A nanobody against an archaeal acyl-CoA hydrolase

The target was an acyl-CoA hydrolase from Archaea, or possibly one domain of it, with this sequence: MANEDQKSWKDSYTAIERLVLPPDTNIFNALYGGRLVEWIDNVASIVSFKHSRRRTVTGSMDSIFFLSQIRMGDIVTMKGRINYVGKTTMEIEVDVFSEESLTGERKFATKAYLTYVAIDQNGKATSVPRLKLETEDDKRRFKEGEERSRERTAKLNSVKEEAKAYDLS

The binder was a nanobody, numbered here sequentially, that began as: QVQLVESGGGLVQAGGSLRLSCGASGTDRIASIMGWYRQASGKQRELVASIDTFLDPNYADSVKGRFTISRDNAKNTVYLQMNSLKPEDTAVYYCKALLFTRFGPRPYWGQGTQVTVSS

Co-folded model of the target and the binder:
């Protein structure tokens, strides 16, 4: 029986640190953007699992604006929080910081918004718990996430129409 | 238009205290990072303290234990409590906020407030 219990964003909040190692970097010792995206996706997937307690799949990832390069030996901190839920979907924000390991200098490296879809054992979308809105900050984040969700739906419908055209050709 | 307005600066004797505040107006968006920078005469602008939306602070070594940063996310307002002030804390203090807009991240700066610590 699907449970409509409300959950706090704090129940699924996830923070992970990683040291940037040589295999994570290019020949110029900069962290590969794709590796960072992989780490971001992993953090967001954990948040989605903890909130829904269902299998989840990545539905989309919004544009990411890299504010600075991350270098070998830096400490990367990633903080994942759920902002918004639809019926079967969860918007998760991942904020990324880098810290120079020898000086402790910390920079805000990027922010990402990811949408995850909860699925049942047959791979069909299934409902997620509602999000408890306890503070004015929670309410503002939910409102912003709802607007981003509308923008994503419009873009997705455009992509689906293009895919149908390919199938007909 | 987004504006940052600082207040709380002034002249204080060494060992004294001041509290700076800075509010962001002209936006509904929550600033991802808010913080304080300072620039002493003839020197480069330097970070004093910053705070993220999870209320986790970051301090320059020179102010740890003496300064406390805090913020109110609902009001988009950041505060800096400055205790045990020293003459070397004399500077113009600037508020900074990083907002994520539909066009990406945008930094905004206040016009600055003078803090003068007399010996």
């Amino acid at each position: 029986m699907a449970n409509e219990d409300q959950k706090s964003w704090k129940d699924s909040y996830t923070a992970i640190e990683r040291l940037v190692l040589p295999p994570d970097t290019n020949i110029f010792n900069a962290l590969y953007g794709g590796r960072l995206v992989e780490w971001i996706d992993n953090v967001a997937s954990i948040v989605s699992f903890k909130h829904s307690r269902r299998r989840t799949v990545t539905g989309s990832m919004d544009s990411i604006f890299f504010l600075s390069q991350i270098r070998m030996g830096d400490i990367v901190t990633m903080k994942g929080r759920i902002n918004y839920v639809g019926k079967t979907t969860m918007e998760i924000e991942v904020d990324v910081f880098s810290e120079e390991s020898l000086t402790g200098e910390r920079k805000f490296a990027t922010k990402a918004y990811l949408t995850y879809v909860a699925i049942d054992q047959n791979g069909k979308a299934t409902s997620v718990p509602r999000l408890k809105l306890e503070t004015e900050d929670d309410k503002r984040r939910f409102k912003e996430g709802e607007e981003r969700s509308r923008e994503r739906t419009a873009k997705l419908n455009s992509v689906k129409e293009e895919a149908k055209a390919y199938d007909l050709s | 238009q987004v504006q940052l307005v600082e207040s709380g600066g002034g002249l204080v004797q060494a060992g004294g205290s001041l509290r700076l505040s800075c509010g962001a107006s002209g936006t509904d968006r929550i600033a991802s990072i808010m913080g304080w920078y300072r620039q002493a005469s003839g020197k480069q602008r330097e970070l004093v303290a910053s705070i993220d939306t999870f209320l986790d602070p970051n301090y320059a070594d020179s102010v740890k234990g003496r300064f406390t940063i805090s913020r109110d996310n609902a009001k988009n307002t950041v505060y800096l409590q400055m205790n045990s002030l020293k003459p070397e804390d004399t500077a113009v203090y600037y508020c900074k906020a990083l907002l994520f807009t539909r066009f990406g991240p945008r930094p905004y700066w206040g016009q600055g407030t003078q803090v003068t610590v007399s010996s």

The site lay mainly on the target's strands, where aromatic F97 and F108 sat among charged residues such as K79, D95, R106 and K111. Target W9, Y13, F65 and L67 added hydrophobic surface from a helix and loops. All structures were modelled, and every effect on binding came from computation rather than experiment.

The first variant changed L to Y at position 98 and F to Y at position 103, both in CDR3. It was predicted to bind more weakly than the start. Binder L98 had rested against target F108, while F103 had no stable partner. The variant could not be placed reliably, leaving the cause unclear.

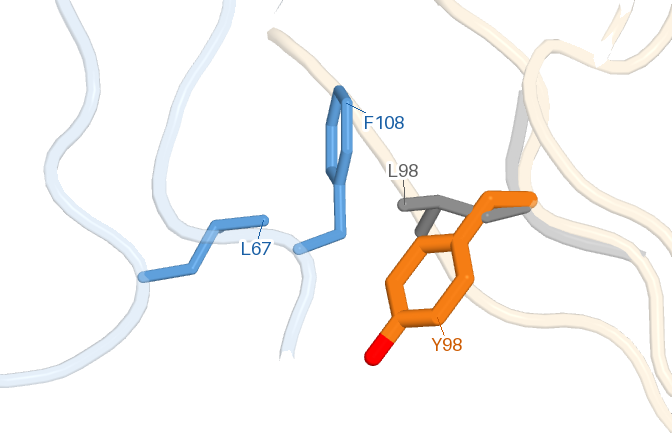
L to Y at position 98, overlaid on the earlier pose, with the old side chain gray, the new one orange and target L67 and F108 blue. Throughout, dashed lines are the polar contacts of just the one model drawn; only those that persist from model to model count as bonds in the text.

Changing S to P at position 32 in CDR1 and L to F at position 98 had a strongly negative predicted effect. Both original residues had touched target F108, and the serine had hydrogen-bonded to target K111. Proline lacks the hydroxyl for such a bond and restricts the backbone, although no dependable pose emerged to support either explanation.

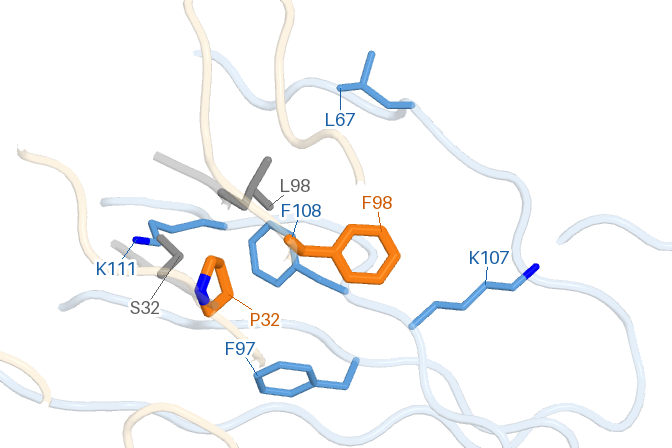
S to P at position 32 and L to F at position 98, near target F108 and K111.

A related variant paired S to D at position 32 with L to F at position 98, and the predicted effect was negative. Aspartate could in principle pair with target K111, but the binder's placement was too uncertain to show this.

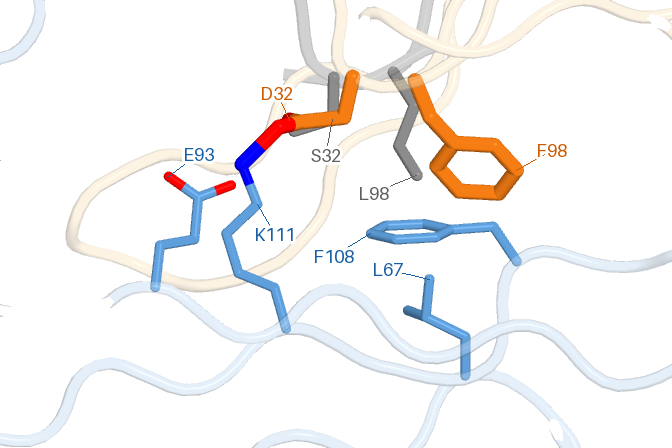
S to D at position 32 and L to F at position 98, near target E93, F108 and K111.

With D to I at position 52 in CDR2 and P to T at position 105 in CDR3, the nanobody was predicted to bind much more weakly. Binder D52 had formed a salt bridge with target K79, and binder P105 had lain against target F65 and L67. No reliable pose resulted, but removing the acid would necessarily forfeit that bridge.

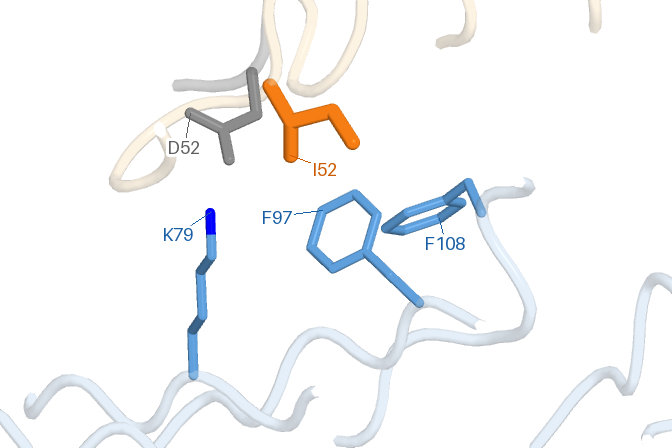
D to I at position 52, overlaid on the earlier pose beside target K79, F97 and F108.

Mutating D to H at position 52 and F to R at position 100 in CDR3 also had a strongly negative predicted effect. Binder F100 had packed against target F108 and K111. The new geometry was uncertain, but losing an acid and adding a base plausibly suited these lysine-bearing strands poorly.

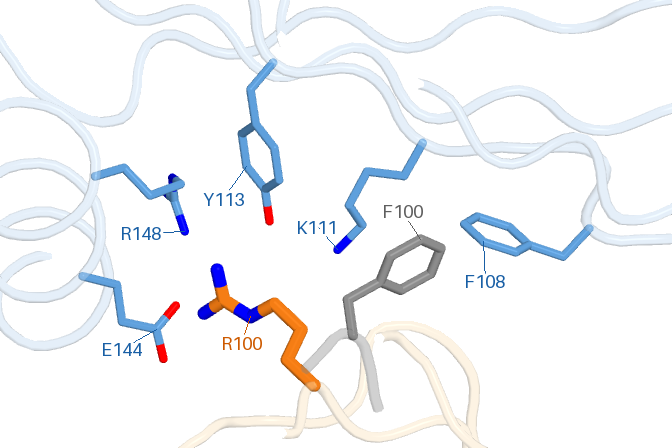
F to R at position 100, overlaid on the earlier pose near target F108, K111 and R148.

Another variant carried F to Y at position 54 in CDR2 and F to Y at position 103. It was predicted to bind much more tightly and became the best design so far. Binder Y54 nestled against target W9, Y13, K79 and R81 just as phenylalanine had, and binder Y103 found no steady partner. The contacts therefore did not explain the gain.

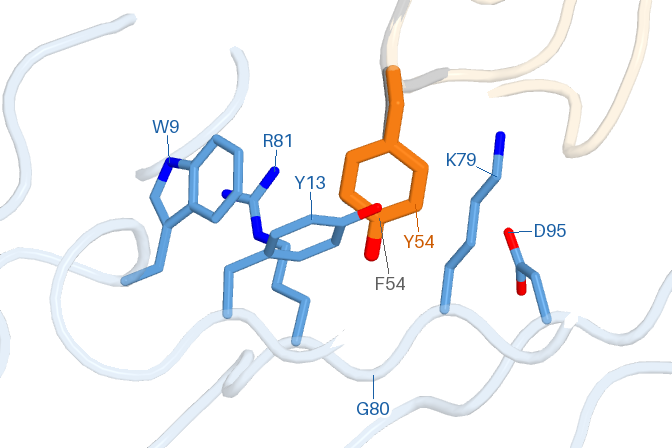
F to Y at position 54, among target W9, Y13, K79 and R81.

On this new background, S to Y at position 32 and T to K at position 53 in CDR2 gave much weaker predicted binding. The small original side chains had hydrogen-bonded to target K111 and R141, respectively. Crowding by tyrosine or repulsion between lysine and arginine was possible, though there was no trustworthy pose to inspect.

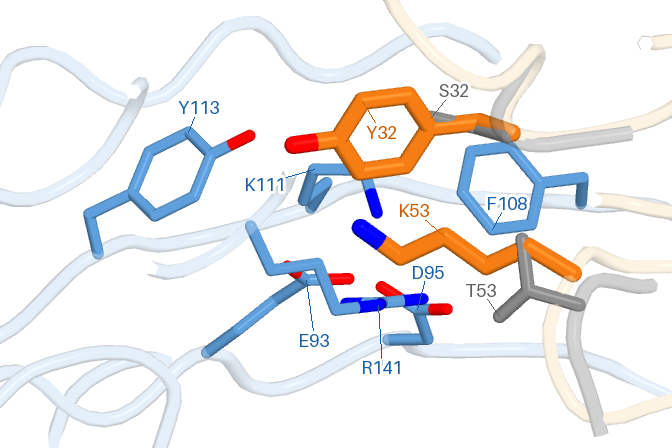
S to Y at position 32 and T to K at position 53, overlaid on the earlier pose near target K111 and R141.

Next came I to L at position 33 in CDR1 with L to Y at position 98. The predicted effect was positive, and both mutations were carried forward. Binder L33 kept isoleucine's contacts with target F97 and F108 and added R106 and K107, while binder Y98 reached target K107 as well as F108. The pose shifted, forming hydrogen bonds from binder Y37 to target E105 and from binder N58 to the backbone of target G104. Those to target K111 and R141 were lost, as was a like-charge approach to R148. Since Y98 had earlier appeared in a losing variant, its value may have depended on its neighbours.

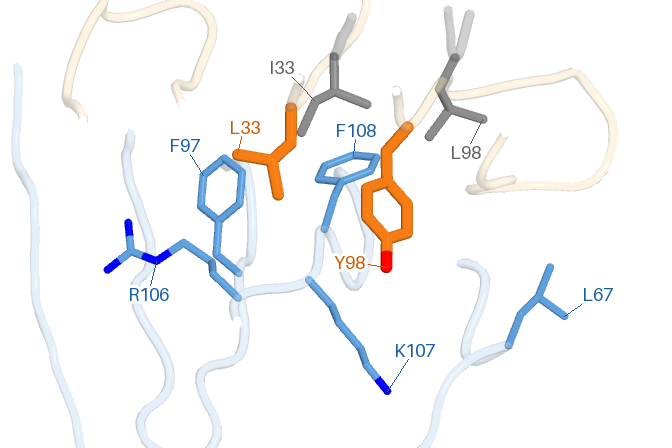
I to L at position 33 and L to Y at position 98, with target F97, R106, K107 and F108.

Changing Y to M at position 54 and F to V at position 100 had a strongly negative predicted effect relative to that design. Binder position 54 lost contact with target K79, and position 100 with target F65, although the hydrogen bond to target R141 returned. The aromatic rings probably covered surface that their replacements could not.

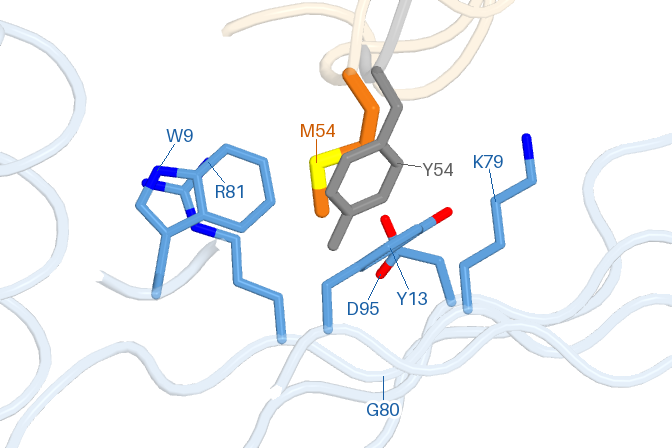
Y to M at position 54, among target W9, Y13, K79 and R81.

The variant with Y to F at position 54 and Y to E at position 98 was predicted to bind much more weakly. Binder F54 kept tyrosine's partners and added target D95. Binder E98 gained a hydrogen bond to the backbone of target F108 but no longer touched K107. The loss could have reflected the missing hydroxyl at 54, the missing ring at 98, or both.

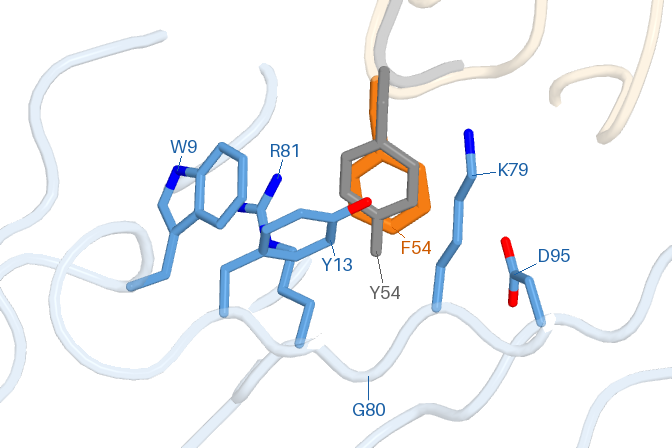
Y to F at position 54, with target W9, Y13, R81 and D95.

For S to D at position 32 combined with L to I at position 33, the predicted effect was strongly negative. Binder D32 formed a salt bridge with target K111 but approached the acidic E93. Binder I33 retained only target F108, giving up F97, R106 and K107, which suggested that leucine's shape fitted this pose better.

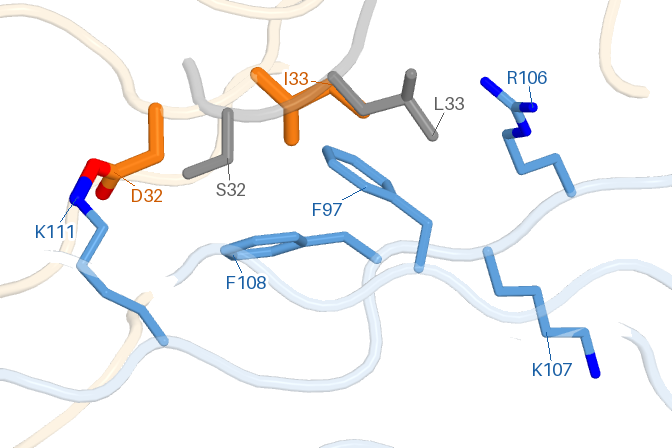
L to I at position 33 and S to D at position 32, with target F97, F108 and K111.

With D to M at position 56 in CDR2 and F to E at position 100, predicted binding was much weaker. Binder D56 had bridged to target K79, and binder F100 had covered target F65, F108 and K111. The pose became uncertain, but losing the bridge or the ring could have been responsible.

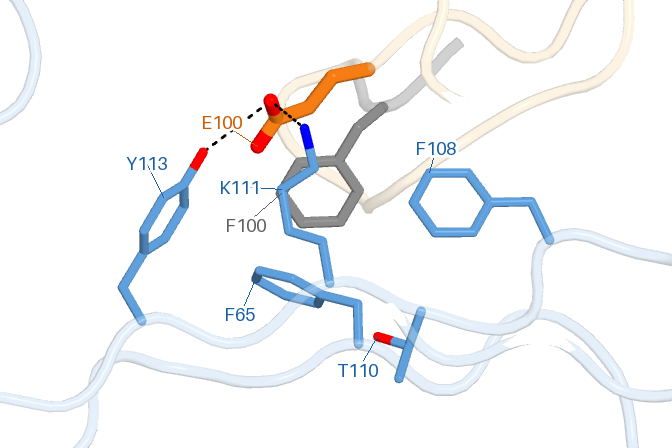
F to E at position 100, near target F65, F108 and K111.

When S to D at position 32 was paired with T to S at position 53, the nanobody was predicted to bind more tightly, and it became the best design so far. Binder D32 again bridged to target K111, despite nearby E93 and D95. Binder S53 only grazed target D95, where threonine had also grazed R141. Elsewhere, binder S50 gained hydrogen bonds to target R106, while binder L33 left target F108 and binder R29 neared the like-charged target K111. Because D32 appeared in both winning and losing variants, its companions probably mattered.

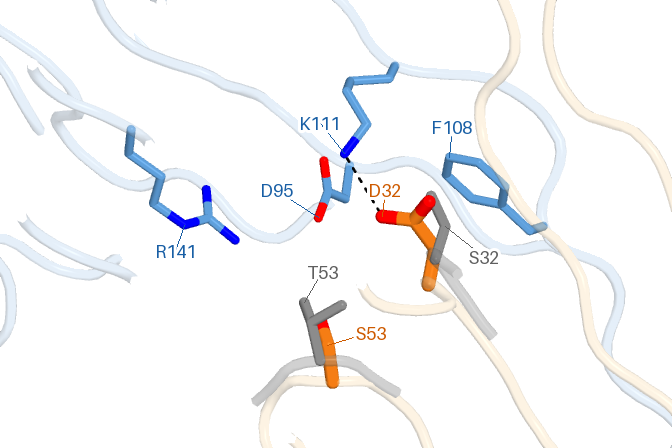
S to D at position 32 and T to S at position 53, with target D95, F108, K111 and R141.

Mutating D to E at position 52 and N to Y at position 58, both in CDR2, had a strongly negative predicted effect. Binder E52 kept aspartate's salt bridges to target K79 and R106, while binder Y58 traded the hydrogen bond to target G104 for one to K79. Binder S50 lost its bonds to target R106, suggesting that the larger side chains disturbed a close polar fit.

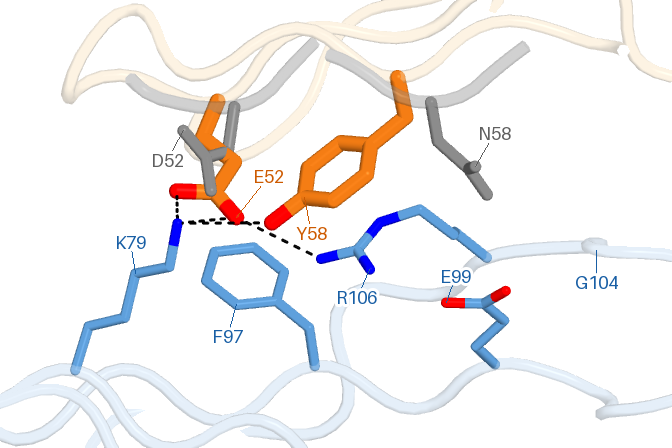
D to E at position 52 and N to Y at position 58, with target K79, G104 and R106.

A variant with Y to H at position 54 and R to Y at position 102 in CDR3 was predicted to bind much more weakly. Binder H54 hydrogen-bonded to target R81 and D95 but left W9, while position 102 still only brushed target F65. Binder S50 and D52 also lost their bonds to target R106, and the new contacts apparently did not compensate.

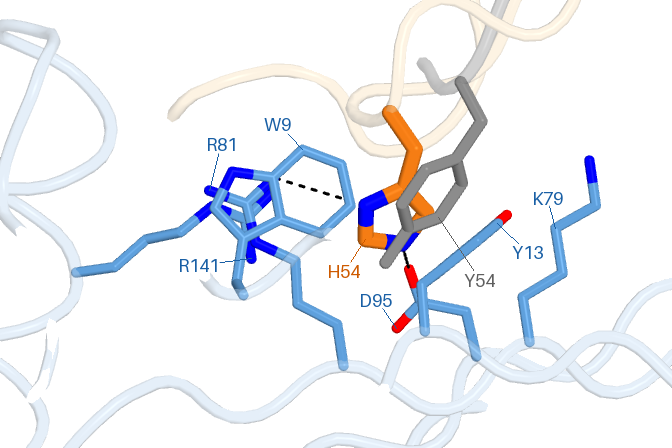
Y to H at position 54, with target W9, Y13, R81 and D95.

For D to P at position 52 with Y to T at position 103, the predicted effect was strongly negative. No dependable pose was found. Binder Y103 had only skimmed target F65 and L67, so losing the salt bridges of binder D52 seemed the likelier cause.

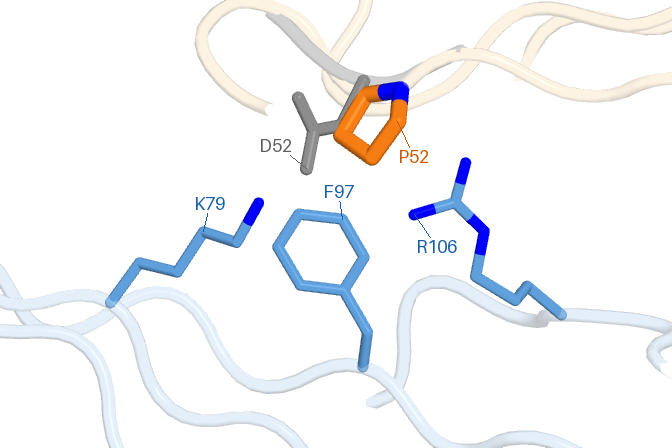
D to P at position 52, overlaid on the earlier pose beside target K79, F97 and R106.

The best design overall carried D32, L33, S53, Y54, Y98 and Y103. It had a confidently modelled interface and was predicted to bind much more tightly than the start. Its sequence was: QVQLVESGGGLVQAGGSLRLSCGASGTDRIADLMGWYRQASGKQRELVASIDSYLDPNYADSVKGRFTISRDNAKNTVYLQMNSLKPEDTAVYYCKAYLFTRYGPRPYWGQGTQVTVSS

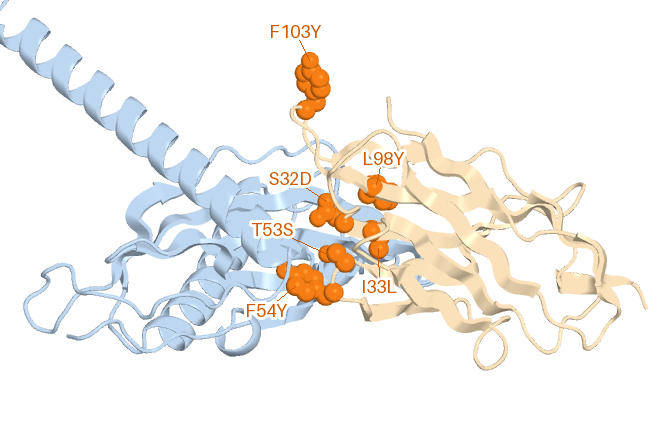
The final complex, with the target pale blue, the binder pale orange and the side chains that differ from the start as orange spheres.

The predictions favored a binder that met the target's basic residues with short acids: aspartates at 52 and 56 for target K79 and R106 and, alongside L33 and S53, an aspartate at 32 for target K111. They also favored tyrosine at 54 against target W9 and Y13, leucine at 33 against target F97, and tyrosine at 98 and phenylalanine at 100 around target F108. They disfavored variants that replaced binder D52, even with glutamate, replaced Y54 or F100, or put proline or a bulky ring at 32. Because mutations came in pairs, each of these single-position preferences remained an inference.